Biochemist: What surface does this minibinder cover on its target, a mobilization protein from Bacteroidota?

The target is: MRKDNANRNRIAAVRFTAAEFTAIEKRFKASTCRQMSQYLRACVLNKPITTLYRNASLDEYMLEIIRLRKELSALGNNFNQAVKKLHTLRQLPEFRDWITSTEAQRAELLEKIQTIERLMEKTAEKWLQ

The starting binder is: MSKLEVIEKIADNLKELKKLVDEFFDIVKKGIDPEEREKKAKKVNKEIQEDIKEFNELVDMLL

Predicted structure:
């Protein structure tokens, strides 16, 4: 009796062309999974898989991440200035207007971060395929 | 560390940065004592600057 496999007693079968299997095997070998069955189960169950990086996907990431570097530098400067404004505006009526304008900036920033997160998710999905 | 692992760390770093940005603006908008608001905003800003520094270090690992 096999220990862990006693709990996995259902089998599904699927056929692949030679080209499809070669692509699957390449992705499996680029992962940290020890067995093909483990890899296939992780893919089907939508589990996280650590994969080795492919050059085409890295180039796409590199361009967006480098661009984000400039945006995050500007962000850091903006937050430093925001702290200075809080110190300066503590007892002035203009503080409400400043808060309103910073809320718009918050929305734009969160959108940019979400765009990068979507790119990360799309790239991970491609590597699973 | 592999480049994929570096990219995964960048994604985690950006998720934390989102939380800090959200926290910073919530602190700024609260109707609490102005000195307490400034103190909390300074603390969150320090964490934001540390996360931006970490982002740059992670990007350098990709280059």
């Amino acid at each position: 009796m096999r220990k862990d496999n006693a709990n996995r007693n259902r089998i599904a079968a699927v056929r692949f062309t030679a080209a499809e299997f070669t692509a699957i095997e390449k992705r499996f070998k680029a992962s940290t999974c020890r067995q093909m069955s483990q890899y296939l189960r992780a893919c089907v169950l939508n589990k996280p898989i650590t994969t080795l990086y492919r050059n085409a996907s890295l180039d796409e990431y590199m361009l967006e991440i480098i661009r984000l570097r400039k945006e995050l530098s500007a962000l850091g400067n903006n937050f430093n200035q925001a702290v200075k404004k809080l110190h300066t505006l503590r007892q002035l009526p203009e503080f409400r207007d400043w808060i309103t304008s910073t809320e718009a900036q918050r929305a734009e920033l969160l959108e940019k971060i979400q765009t990068i997160e979507r790119l990360m998710e799309k790239t991970a999905e491609k590597w699973l395929q | 560390m592999s480049k994929l692992e570096v990219i995964e760390k960048i994604a985690d770093n950006l998720k934390e940065l989102k939380k800090l940005v959200d926290e910073f603006f919530d602190i700024v908008k609260k109707g609490i004592d102005p000195e307490e608001r400034e103190k909390k905003a300074k603390k969150v800003n320090k964490e934001i600057q540390e996360d931006i520094k970490e982002f740059n270090e992670l990007v350098d690992m990709l280059l």

Structural biologist: The binder's two helices cover a long, largely hydrophobic helical face dotted with polar residues. All structures and outcomes here come from computation, not from measurement. Each design modifies the best so far, the parent sequence, and only an improvement replaces it. Substitutions are the binder's, and the residues they contact are the target's.

Biochemist: What does F25T+I52V+D60K do? Binder F25 rests on T102 and R106, I52 touches L72, and D60 forms a salt bridge with R69.

Structural biologist: It is predicted to be harmful. T25 hydrogen-bonds to R106, but V52 loses L72 and K60 loses the bridge. Reduced packing and the reversed charge could both contribute.

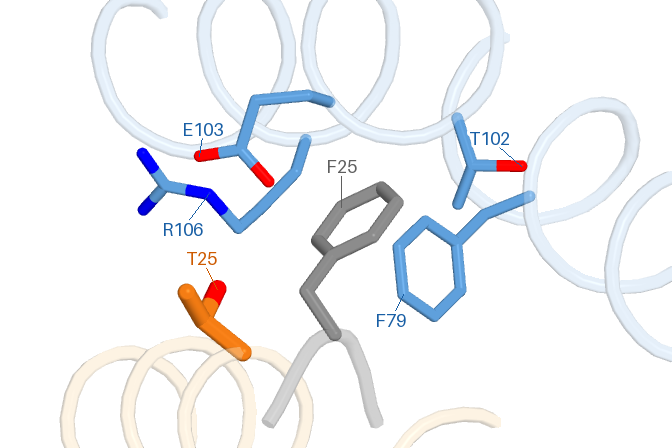
F25T near target F79, T102, E103 and R106, with the old side chain gray, the new orange and target residues blue. Dashes in these pictures mark polar contacts in a single prediction; a bond that most other predictions lack is treated as absent in the text.

Biochemist: And I7L+R37A+N45A? I7 contacts Y61 and M120, R37 grazes L86, and N45 touches F79 and V83 while hydrogen-bonding to N80.

Structural biologist: Predicted binding is weaker. L7 reaches M120, T123 and W127, but A45 keeps only F79, so the missing hydrogen bond may matter.

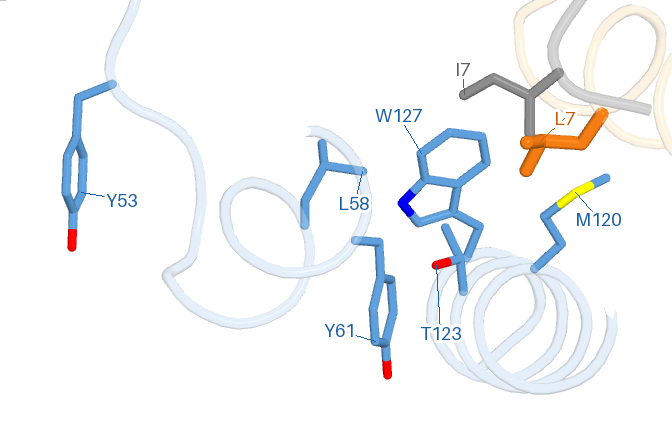
I7L with target Y61, M120, T123 and W127.

Biochemist: What about Q49Y+D60K? Q49 hydrogen-bonds to the G76 backbone, and D60 pairs with R69.

Structural biologist: This is expected to hurt greatly. The binder cannot be placed reliably, so contacts offer no explanation, though removing two polar anchors is a plausible cause.

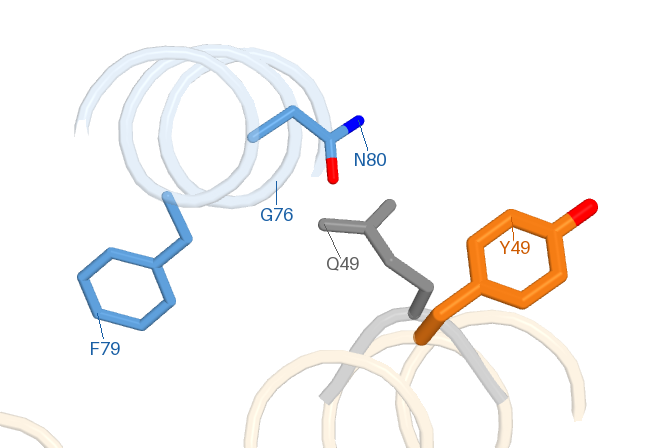
Q49Y with target G76, F79 and N80.

Biochemist: N45L+Q49L replaces the amides that bond to N80 and G76. What follows?

Structural biologist: Predicted affinity decreases sharply. L45 lies against F79, N80 and V83, while L49 only brushes G76. Leucine side chains cannot hydrogen-bond, and packing apparently fails to compensate.

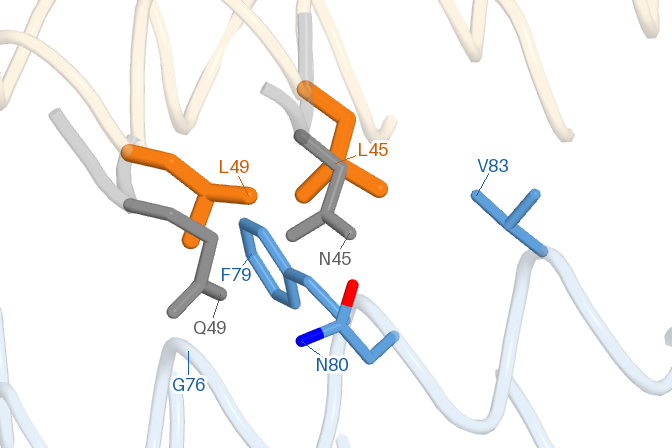
N45L+Q49L with target G76, F79, N80 and V83.

Biochemist: And K18R+V21R+F55H? K18 touches L110 and I113, V21 meets F79 and R106, and F55 spans I65, L68, R69 and L72.

Structural biologist: It is predicted to be deleterious. R18 retains only L110, and H55 only L72. R21 bonds to the T102 backbone but sits near the positive R106, suggesting repulsion on top of lost packing.

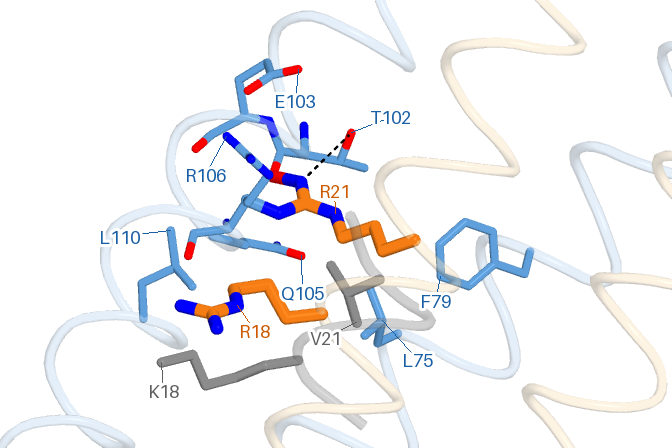
K18R+V21R with target F79, T102, R106 and L110.

Biochemist: How about D22N+V28L? D22 forms a salt bridge with R106, and V28 contacts W98 and I99.

Structural biologist: It is predicted to be beneficial and becomes the parent sequence. N22 hydrogen-bonds to R106, while L28 reaches L86, F95 and W98. Leucine may fill that hydrophobic patch better, though neither substitution is isolated.

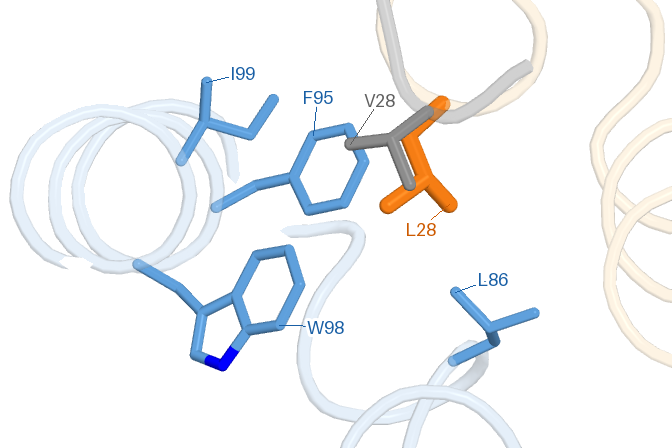
V28L with target L86, F95, W98 and I99.

Biochemist: What of F24L+E38I+K42E? F24 touches F79 and V83, E38 meets L86, and K42 rests on V83.

Structural biologist: Predicted binding is stronger, so all three carry forward. L24 contacts F79 and W98, I38 contacts L86 and F95, and E42 hydrogen-bonds to H87. Together they seem to give the hydrophobic patch a nonpolar partner and the histidine a polar one.

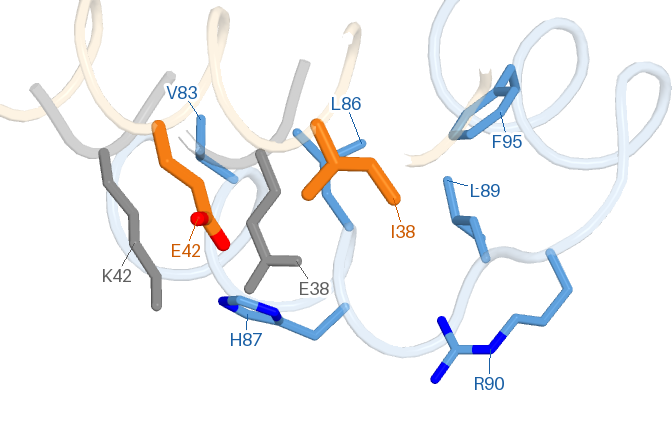
E38I+K42E with target V83, L86, H87 and F95.

Biochemist: And N45M+V59Y+D60W? N45 bonds to N80, V59 touches I65 and R69, and D60 pairs with R69.

Structural biologist: It is predicted to be very harmful. M45 lies against F79, N80 and V83, Y59 adds I66, and W60 leans on R69. Bulk probably cannot replace the lost hydrogen bond and salt bridge.

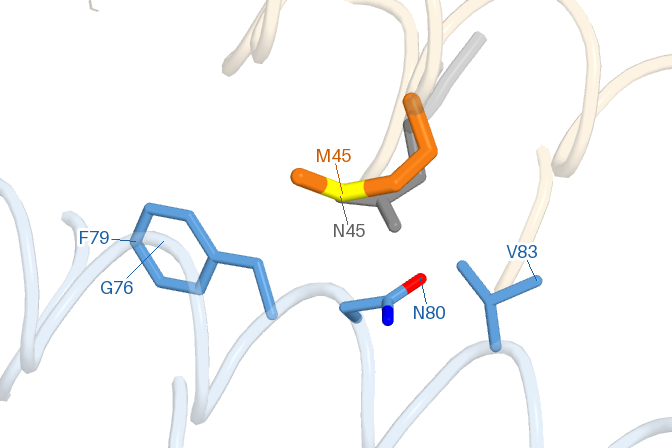
N45M with target G76, F79, N80 and V83.

Biochemist: What about E16D+E47K? Neither original residue has a lasting target contact.

Structural biologist: It is predicted to be neutral, and the parent sequence stays. Neither replacement engages the target, which likely explains the tolerance.

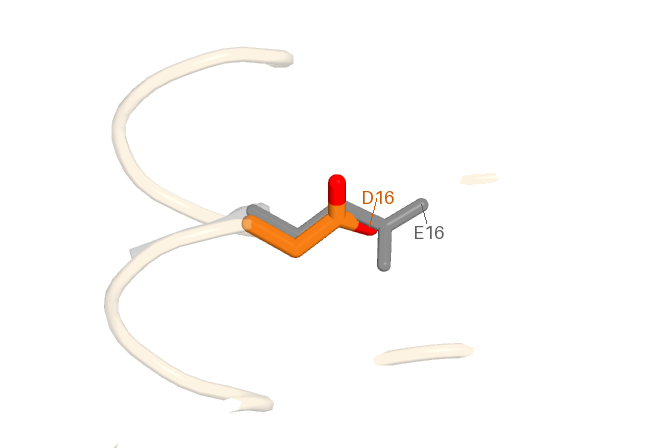
E16D, with no target residue close enough to draw.

Biochemist: And L24F+F25V+E42K? L24 touches F79 and W98, F25 spans F79, W98, I99, T102 and R106, and E42 bonds to H87.

Structural biologist: Predicted affinity decreases. F24 and K42 return to V83, giving up W98 and H87, and V25 keeps only R106. Valine seems too small to cover that surface, although the two reversions may share responsibility.

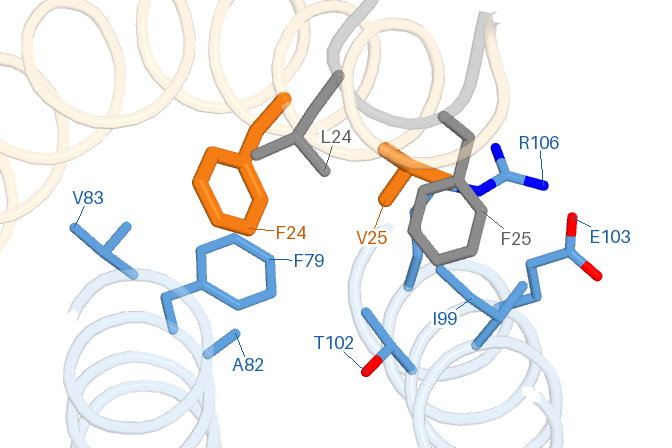
L24F+F25V with target F79, V83, I99, T102 and R106.

Biochemist: How does K3E+I52V+L62F fare? K3 lies on W127, I52 skims S73 and G76, and L62 contacts target M62, M120 and W127.

Structural biologist: Predicted binding is much weaker. E3 and V52 make no stable contact, and F62 touches L58 and M62. Both ends of the binder give up contacts with W127, which may loosen that end of the interface.

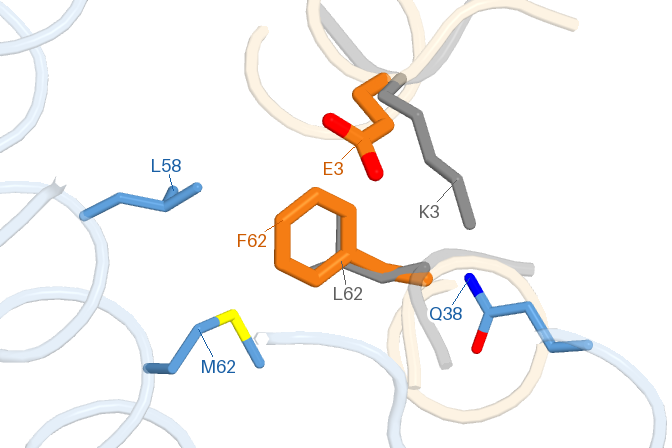
K3E+L62F with target Q38, L58 and M62, the old binder overlaid on the new pose.

Biochemist: And K3Y+K18N? K3 touches W127, while K18 lies along L110 and I113 and forms a salt bridge with E117.

Structural biologist: It is predicted to be strongly deleterious. Y3 merely grazes M62 and W127, and N18 keeps only L110. Lysine probably suits position 18 by combining a long hydrocarbon stem with a charged tip.

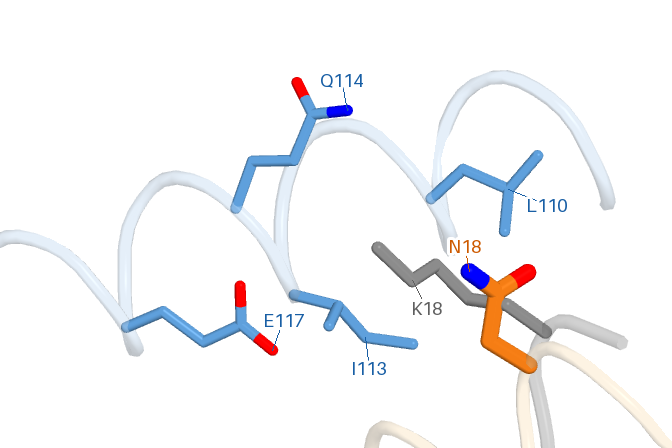
K18N with target L110, I113, Q114 and E117.

Biochemist: What about I7L+N22D+L63S? I7 contacts M120, T123, A124 and W127, N22 bonds to R106, and L63 touches M62 and I66.

Structural biologist: This is expected to hurt substantially. D22 restores the R106 salt bridge, but L7 retains only M120 and S63 disengages. Lost hydrophobic packing near both termini is the likely cost.

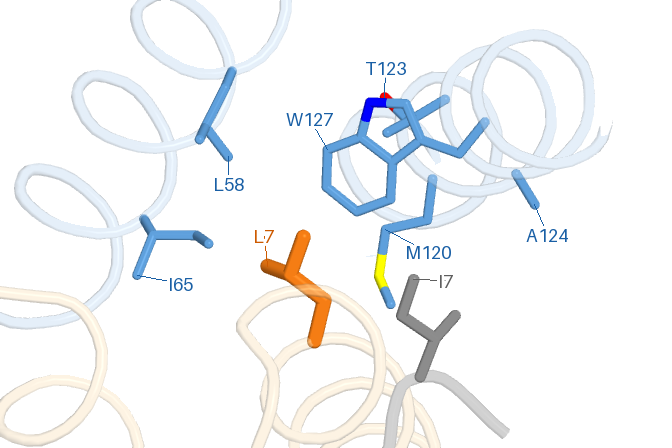
I7L with target M120, T123, A124 and W127.

Biochemist: And F55I+N56K+D60K? F55 touches R69, L72 and I116, N56 hydrogen-bonds to R69 and S73, and D60 pairs with R69.

Structural biologist: There is a large decrease in predicted affinity. I55 and K56 touch L72, and K56 bonds to S73, but all three positions lose R69. Two added lysines presumably make poor neighbors for that arginine.

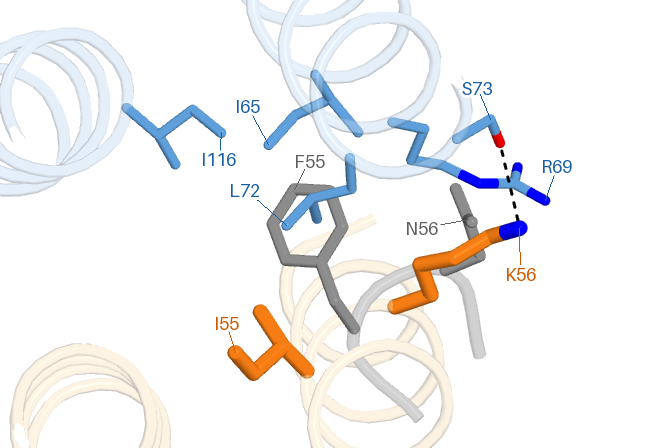
F55I+N56K with target R69, L72, S73 and I116.

Biochemist: What does I32T+R37K+L63I do? I32, in the connecting loop, has no regular partner, R37 brushes L92 and F95, and L63 contacts M62 and I66.

Structural biologist: It is predicted to be helpful, giving a new parent sequence. T32 grazes L92, K37 settles against L92 and F95, and I63 keeps I66. Binder L28, P34 and I38 gain F95, R90 and H87 respectively, suggesting a closer fit around the binder's turn.

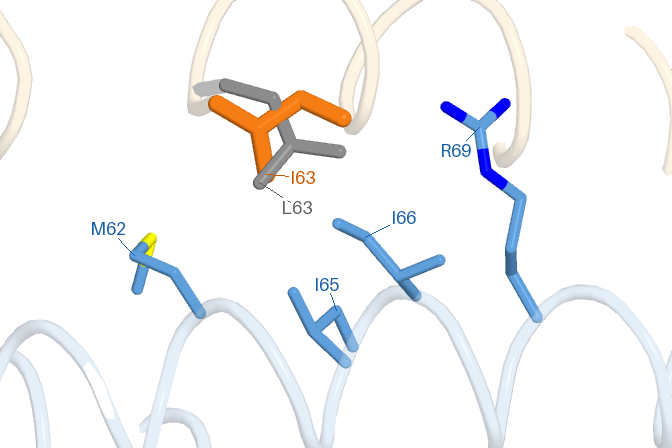
L63I with target M62, I65, I66 and R69.

Biochemist: And I7L+F25V+N56D? I7 covers the patch around M120 and W127, F25 covers that around F79 and W98, and N56 bonds to R69 and S73.

Structural biologist: Predicted binding is far weaker. D56 gains a salt bridge with R69 but loses S73, L7 touches just Y61 and M120, and V25 just E103 and R106. Lost packing probably outweighs the new charge pair.

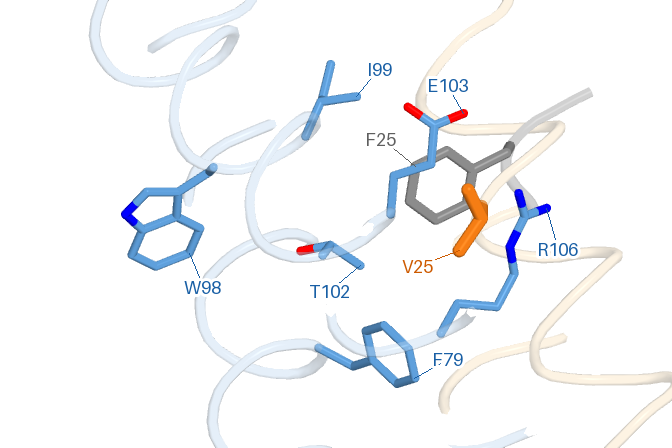
F25V with target F79, W98, I99, T102, E103 and R106.

Biochemist: Which design is best overall?

Structural biologist: The one carrying D22N+F24L+V28L+I32T+R37K+E38I+K42E+L63I. Its interface is modelled with confidence, and its predicted binding is much stronger than the starting binder's.

Its sequence is: MSKLEVIEKIADNLKELKKLVNELFDILKKGTDPEEKIKKAEKVNKEIQEDIKEFNELVDMLI

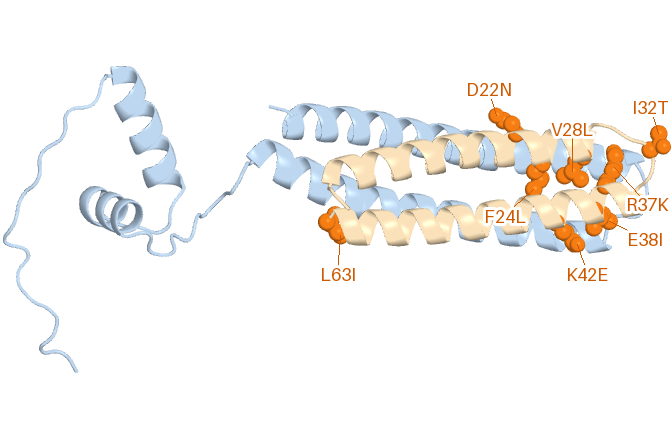
The final complex, with the target pale blue, the binder pale orange and side chains that differ from the start as orange spheres.

Biochemist: So what does this target want from a binder?

Structural biologist: The predictions favor extended hydrophobic packing with polar anchors, though substitutions come in groups, so individual roles are inferred. Binder L24, F25, L28 and I38 supply nonpolar side chains, including a large aromatic ring, for target F79, L86, F95 and W98. Toward the other end, binder I7 and L62 cover M120 and W127, K3 also lies on W127, and F55 covers L72.

Among polar binder residues, the predictions favor amides at 45 and 49 for N80 and G76, N56 and an acidic 60 for R69, lysine at 18 for E117, and glutamate at 42 for H87. They disfavor trading these anchors for hydrophobic bulk, shrinking binder F25 or F55, and adding positive charge beside target R69 or R106.